Biochemist: The target is a porin opacity type domain-containing protein from an uncultured Sulfurovum species.

Target sequence: MHKIIISTLLLTSFTLAGPSYSFFGVQTSYLDYNHVSSPSLGLKYGVQQGMWRTTLNLDYAKSSNDTLTSFIIQADKGILQSAMKDSPFKPYVGFSLGMLQHDNSGTDKGYGIGLNTGVSYLLNDAIDLDLGYRYLSTSKMNNIKSLNSLNLSLHYFY

Starting binder: EKRKYIKLIWFDPNDPEVKELIEEYRKEYPHPGPGADQLFDMALDAVLAGDEEAFIEVALKML

A model of the two together, with the target as the first chain:
Amino acid sequence: MHKIIISTLLLTSFTLAGPSYSFFGVQTSYLDYNHVSSPSLGLKYGVQQGMWRTTLNLDYAKSSNDTLTSFIIQADKGILQSAMKDSPFKPYVGFSLGMLQHDNSGTDKGYGIGLNTGVSYLLNDAIDLDLGYRYLSTSKMNNIKSLNSLNLSLHYFY
Amino acid sequence: EKRKYIKLIWFDPNDPEVKELIEEYRKEYPHPGPGADQLFDMALDAVLAGDEEAFIEVALKML
Repeated sequence: MHKIIISTLLLTSFTLAGPSYSFFGVQTSYLDYNHVSSPSLGLKYGVQQGMWRTTLNLDYAKSSNDTLTSFIIQADKGILQSAMKDSPFKPYVGFSLGMLQHDNSGTDKGYGIGLNTGVSYLLNDAIDLDLGYRYLSTSKMNNIKSLNSLNLSLHYFY
Repeated sequence: EKRKYIKLIWFDPNDPEVKELIEEYRKEYPHPGPGADQLFDMALDAVLAGDEEAFIEVALKML
């Protein structure tokens, strides 16, 4: 896949210029991968501009002798804006790209690509609450084919 | 100041009230930095190239 083609497809989705807000977030997650269910904690850092959100995620999951560290770049776009304009719940869909490191008795590294969806709820003029779901398909990993996560986050806009 | 526009997060771009607020914002802040979609494209490019310095520059622009 050529870099120019990927960049062109991404650029065709932006339309409106409104204020851009940086945010920092904390995330707790429930992960399911290769028959292992694991809690996870994460840090989020991103920018939201209207209907588009770009997020950098760093997540760490630990259970018994199993750890998973992931770095994920995520893009989200708002959906159903007209139907839900009076609702405090703002749904979105997006996609994720990441690098994964799985430590069991050895180290297994690879990449993930996936889709995510969720709902955002603005608590006040600085904080939102986010409930999301992500599915990642992995590549170049021996022991993990896919990863499902249910994610709960607080985002602080600064 | 900027926080008065926070309601534009996840906004309906066809709503006339939203369009008025965007116009008001543009009068007060005529020279915004790169947009969130541009920051994603730059971050993706850095990752695909394996360019750590470029990625750090993108992260700094998100501040």

Structural biologist: All the structures and binding effects here are computed, not measured.

Biochemist: Before I put F11E on the order sheet, is it predicted to hurt binding?

Structural biologist: No, it actually helps. The binder's loop residue Phe11 rests against target Gly50, whereas Glu11 forms a salt bridge with target Lys90. Pairing opposite charges probably offers more than laying a ring against glycine. This variant becomes the template.

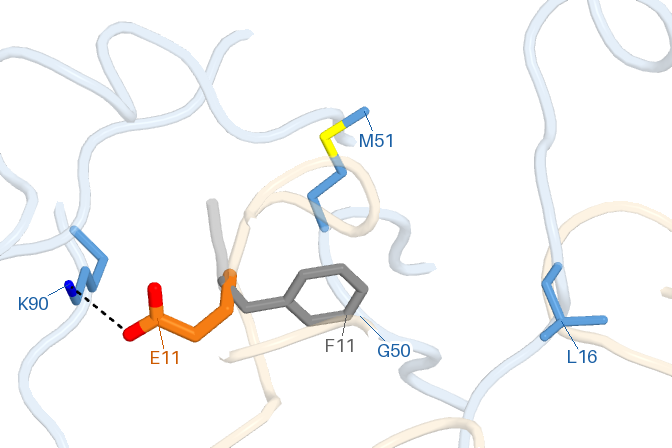
F11E near target Gly50 and Lys90, with the old side chain gray, the new one orange and target residues blue. These views use one predicted model apiece and draw its polar contacts as dashes; the text counts only contacts that most of the models share.

Biochemist: Does modelled binding get worse or better with I9Q?

Structural biologist: Worse, most likely. The binder's Ile9 packs against target Tyr21, Gln48, Leu122 and Phe157, a largely hydrophobic patch. Polar glutamine seems a poor substitute: the pose shifts, and it meets Met51 instead. Ile9 stays.

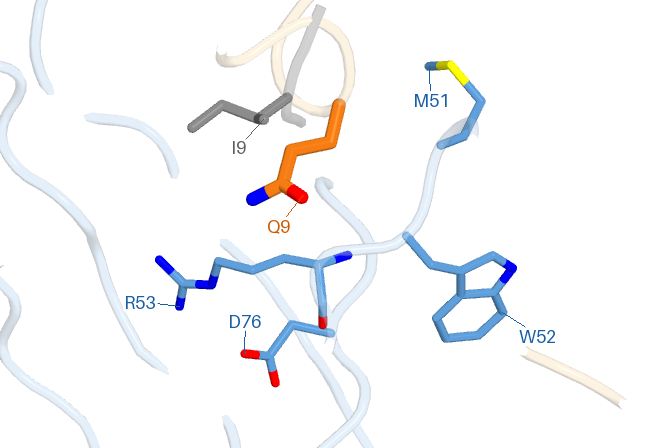
I9Q with target Met51, Trp52 and Arg53.

Biochemist: Compare E11Y with the template: which is predicted to bind more tightly?

Structural biologist: The template, by far. Tyrosine cannot make the salt bridge to target Lys90, and the variant has no reliable placement. The lost charge may be only part of the reason, since the starting binder docks with phenylalanine here.

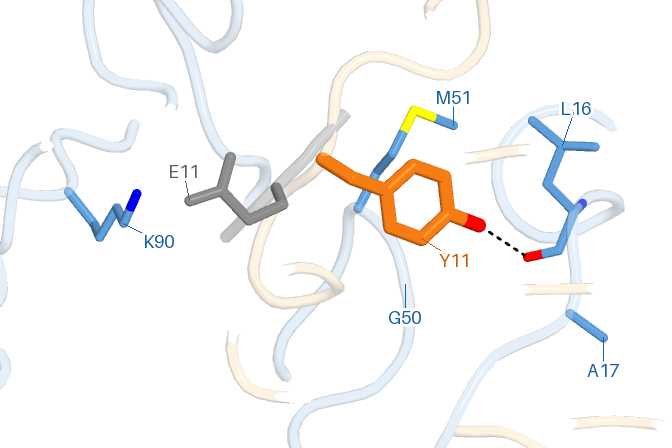
E11Y near target Gly50, Met51 and Lys90.

Biochemist: Does L63Y bring stronger predicted binding?

Structural biologist: No, binding weakens. The binder's terminal Leu63 sits against target Tyr45. Tyrosine reaches further, hydrogen-bonding to the backbone of target Tyr45 and Thr54, but the pose moves and binder Ala36 and Leu39 lose target Val47. The local gain apparently costs more elsewhere.

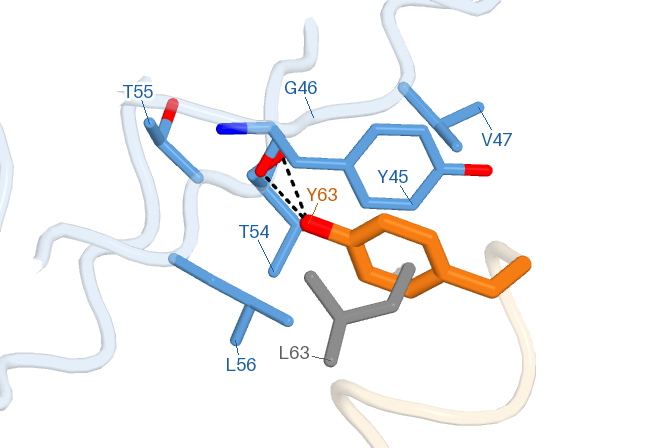
L63Y with target Tyr45, Val47 and Thr54.

Biochemist: Is modelled binding preserved, improved or reduced following R3Y?

Structural biologist: Reduced. Arg3, in the binder's first helix, hydrogen-bonds to the backbone of target Asp125 and Phe157. Tyrosine only grazes them, and the binder shifts. Arginine's long reach and multiple hydrogen-bond donors seem to suit this spot.

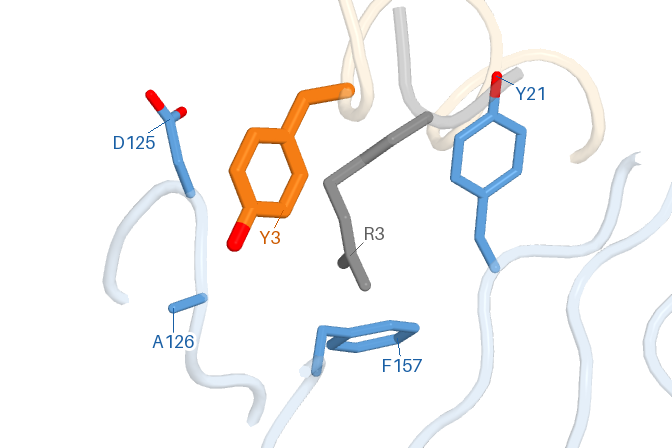
R3Y with target Tyr21, Asp125 and Phe157.

Biochemist: Would ordering R3N/Y25F/L63M cost me predicted binding?

Structural biologist: Yes, a great deal, and no dependable complex emerges. Asparagine is probably too short for Arg3's hydrogen bonds. The other mutations alter the binder residues lying against target Gly18, Pro19 and Tyr45, so I can't apportion the blame.

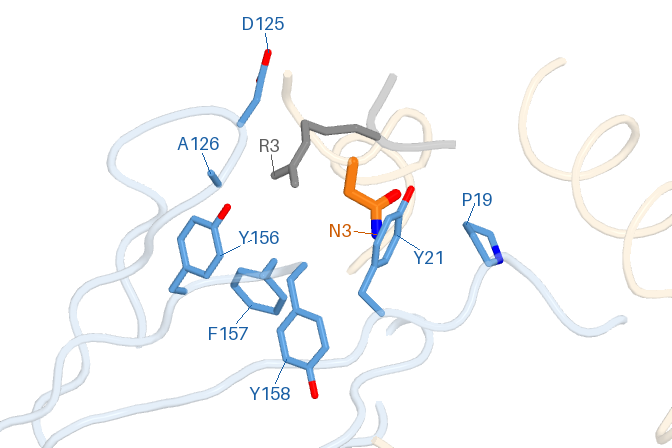
R3N with target Asp125, Tyr156 and Phe157.

Biochemist: Which way does the prediction move with V47F?

Structural biologist: Much better. Val47, in the binder's third helix, hardly reaches target Ile73 and Leu97. Phenylalanine packs against target Phe95 and Ile113 as the pose adjusts. The larger ring plausibly spans a gap to these hydrophobic strand residues. This is the new template.

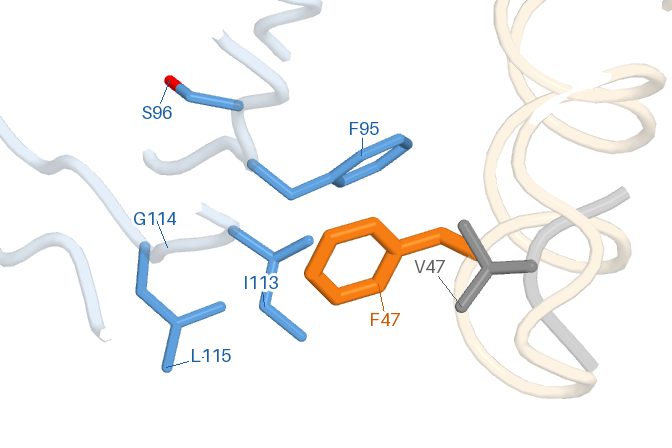
V47F with target Phe95, Ile113 and Leu115.

Biochemist: Between E11Y/Q38Y/F40M and the template, which is the tighter binder in the model?

Structural biologist: The template, by a wide margin; the variant's position is uncertain. It gives up the bridge to target Lys90 and the binder's Phe40 ring, which lies against target Trp52, Ala75 and Phe95. Gln38 only brushes the target. E11Y is very damaging alone, so this says little about its companions.

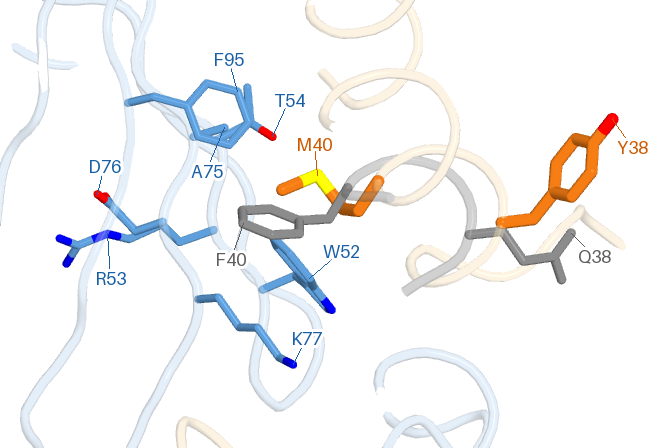
F40M and Q38Y with target Trp52, Ala75 and Phe95.

Biochemist: Does W10E/E11Q/Q38F strengthen computed binding?

Structural biologist: No, it weakens sharply, with no trustworthy pose. The binder's Trp10 nestles among target Met51, Arg53, Lys77, Lys90 and Tyr92, and hydrogen-bonds to Ser120. Glutamate cannot supply that broad surface, while Gln11 drops the neighbouring charge. I suspect the lost tryptophan, but this step doesn't isolate it.

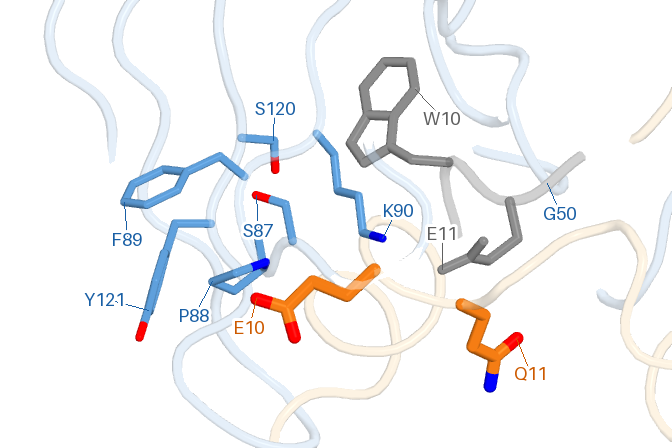
W10E and E11Q with target Gly50, Lys90 and Ser120.

Biochemist: After E11R/F47G/L60I, is predicted binding preserved, improved or reduced?

Structural biologist: Greatly reduced. Binder Arg11 puts a positive charge beside target Lys90, and Gly47 loses the packing on target Phe95 and Ile113. Either could be responsible. Binder position 60 has no lasting target contact before or after.

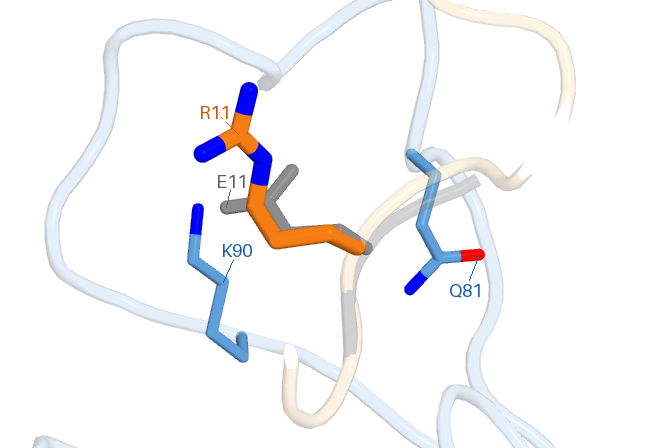
E11R with target Gln81 and Lys90.

Biochemist: Before D12H goes on the order sheet, should I expect it to hurt binding?

Structural biologist: Yes, badly. The binder's Asp12 lies against target Gln81, and with histidine the model cannot settle on a placement. That modest contact hardly explains the drop; perhaps aspartate helps shape the loop carrying Trp10.

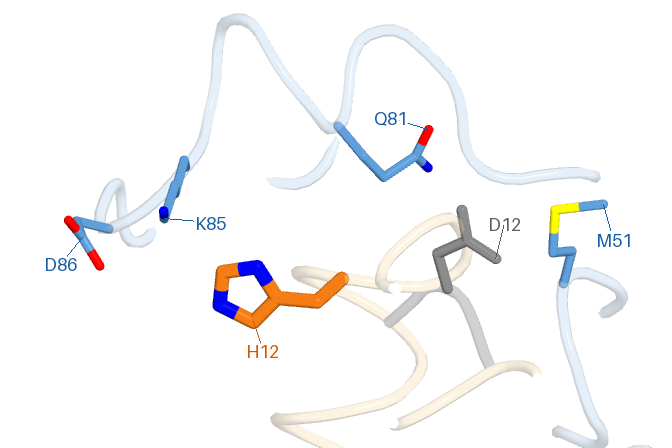
D12H with target Gln81, Lys85 and Asp86.

Biochemist: Is the outlook for binding worse or better with Y25H?

Structural biologist: Much worse, most likely. Tyr25, in the binder's second helix, covers target Gly18 and Pro19. Histidine keeps only Pro19, and binder Lys2 loses its hydrogen bond to target Ser20. The smaller, more polar ring may support this target loop less well.

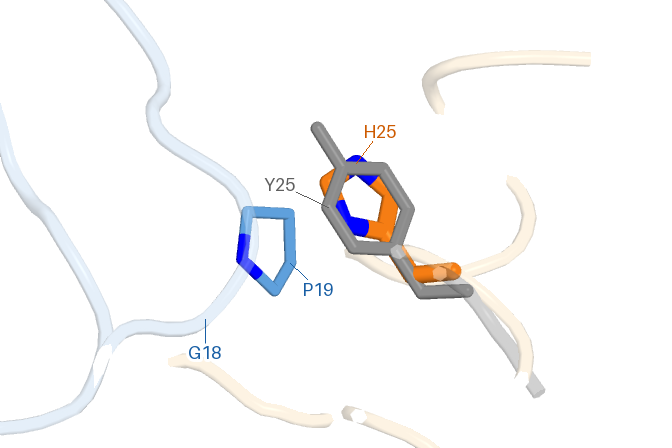
Y25H with target Gly18 and Pro19.

Biochemist: Set K2E/E11W/A36P against the template: which has the stronger predicted binding?

Structural biologist: The template, by a long way. Binder Glu2 loses Lys2's hydrogen bonds to target Ser20 and Tyr21, and Trp11 trades the Lys90 bridge for contact with Gly50. In the shifted pose, binder Pro36 adds contacts with target Val47 and Thr54. Those losses may outweigh that gain, but the effects are entangled.

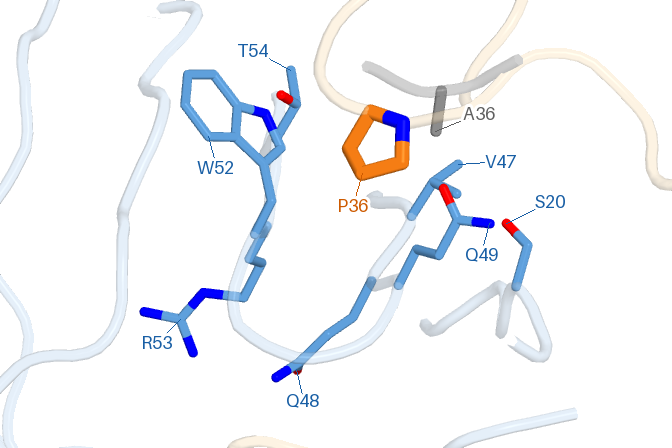
A36P with target Val47, Trp52 and Thr54.

Biochemist: Does I6A give tighter modelled binding?

Structural biologist: No, far weaker. The binder's Ile6 packs among target Tyr21, Leu122, Asp125 and Phe157. Of those, alanine keeps only Tyr21, and the binder docks differently despite a new backbone hydrogen bond to target Gln48. Hydrophobic bulk here probably anchors the first helix.

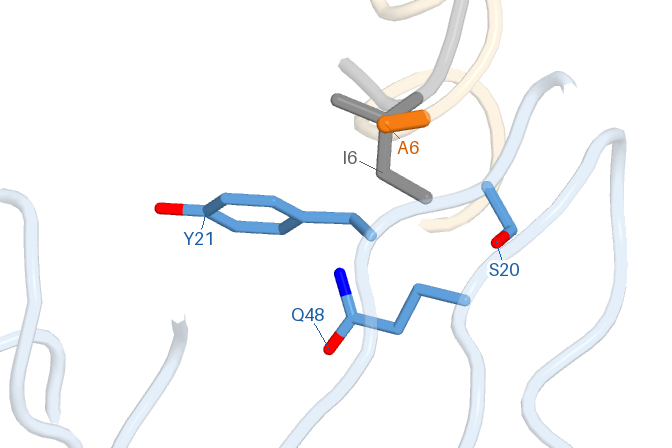
I6A with target Ser20, Tyr21 and Gln48.

Biochemist: Does P13D preserve, improve or reduce predicted binding?

Structural biologist: It reduces it. The binder's Pro13 fits against target Leu16, Met51 and Trp52, while aspartate merely skims Thr15. A charge likely suits those nonpolar neighbours poorly, and the loop also loses proline's stiffness.

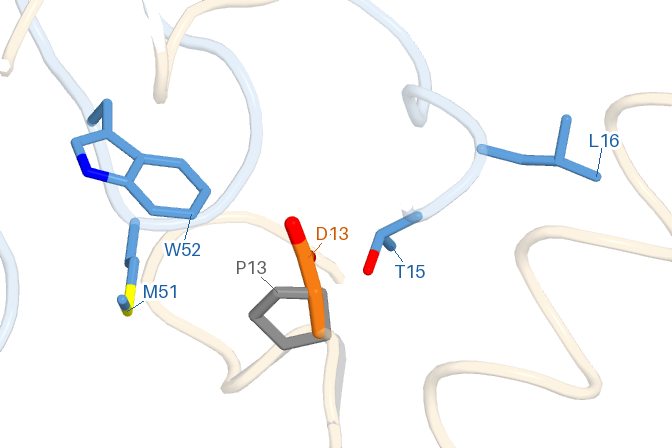
P13D with target Leu16, Met51 and Trp52.

Biochemist: If I order K27E, is binding expected to suffer?

Structural biologist: Yes, severely. Neither lysine nor glutamate at this second-helix position holds a target contact, yet the pose shifts and binder Arg3 loses its hydrogen bonds to target Asp125 and Phe157. The contacts don't reveal why the charge reversal does that.

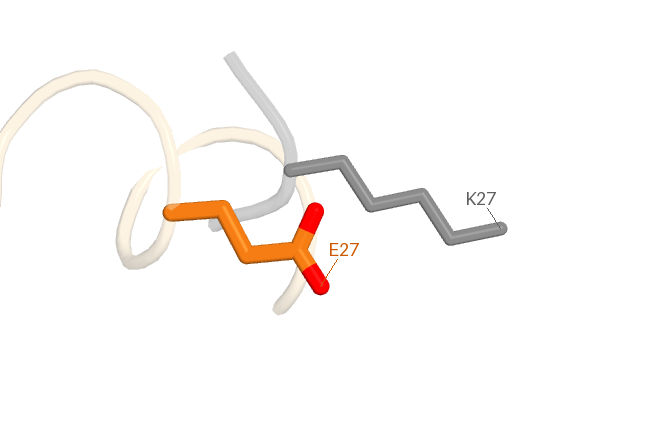
K27E, with no target residue close enough to draw.

Biochemist: Does computed binding get worse or better with R26N/A36P/D37K?

Structural biologist: Better, most likely. Binder Pro36 keeps alanine's contacts with target Gln49 and Trp52, and adds Val47, Arg53 and Thr54, including a backbone hydrogen bond to Thr54. Binder positions 26 and 37 both give up hydrogen bonds to target Thr15: Asn26 packs on Leu16, and Lys37 stays against Trp52. The third helix may seat better in the shifted pose, but no single mutation earns the credit, and Pro36 also appears in a much weaker variant. All three enter the template.

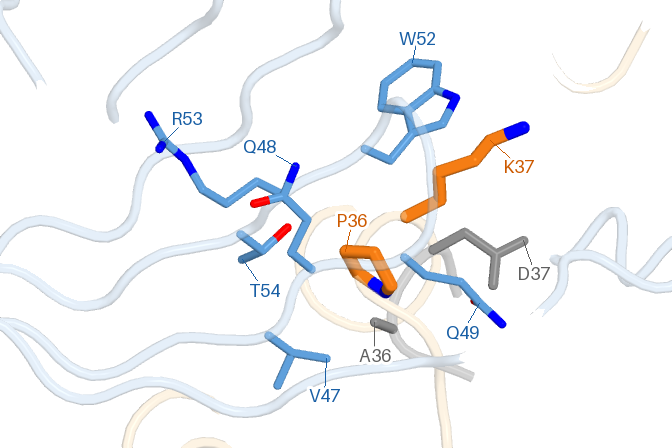
A36P and D37K with target Val47, Trp52 and Thr54.

Biochemist: Which is predicted to bind more tightly, M62L or the template?

Structural biologist: Neither; they look equivalent. Met62, in the binder's fourth helix, touches target Thr54, Thr55, Leu56 and Ile73. Leucine keeps Thr54 and Leu56, and binder Val58 picks up Ile73, so either hydrophobic side chain seems adequate. Met62 stays.

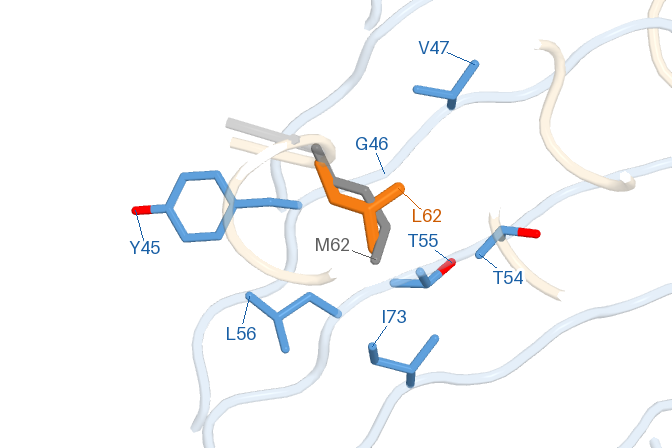
M62L with target Thr54, Leu56 and Ile73.

Biochemist: Which design comes out best overall?

Structural biologist: The one carrying F11E/R26N/A36P/D37K/V47F. Its predicted binding is far better than the starting binder's, and its interface is modelled with confidence.

Final binder: EKRKYIKLIWEDPNDPEVKELIEEYNKEYPHPGPGPKQLFDMALDAFLAGDEEAFIEVALKML

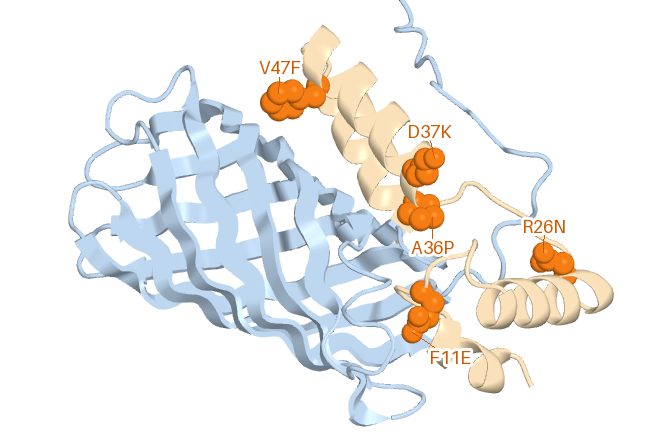
The final complex, with the target pale blue, the binder pale orange and the side chains that differ from the start as orange spheres.

Biochemist: So what does this target want from a binder?

Structural biologist: The predictions favor a hydrophobic grip held in place by a few polar contacts. In the binder's first helix and following loop, they favor Ile6 and Ile9 against target Tyr21 and Phe157, with Arg3 reaching the target backbone. Trp10 fills a broad site, and an acidic residue at 11 pairs with target Lys90. Asp12, Pro13 and Tyr25 are best kept.

Along the target's strands, they favor an aromatic ring at binder position 47, which finally sits against target Leu97, Tyr111 and Ile113. Binder Phe40 and Phe55 add packing, though neither is tested alone, and position 62 accepts methionine or leucine. Asn26, Pro36 and Lys37 are supported only as a set.

The predictions argue against shrinking the hydrophobic anchors or making them polar, against losing the negative charge at 11, and against tyrosine at 3 or 63. Even a residue away from the interface, such as the binder's Lys27, may not be free to change.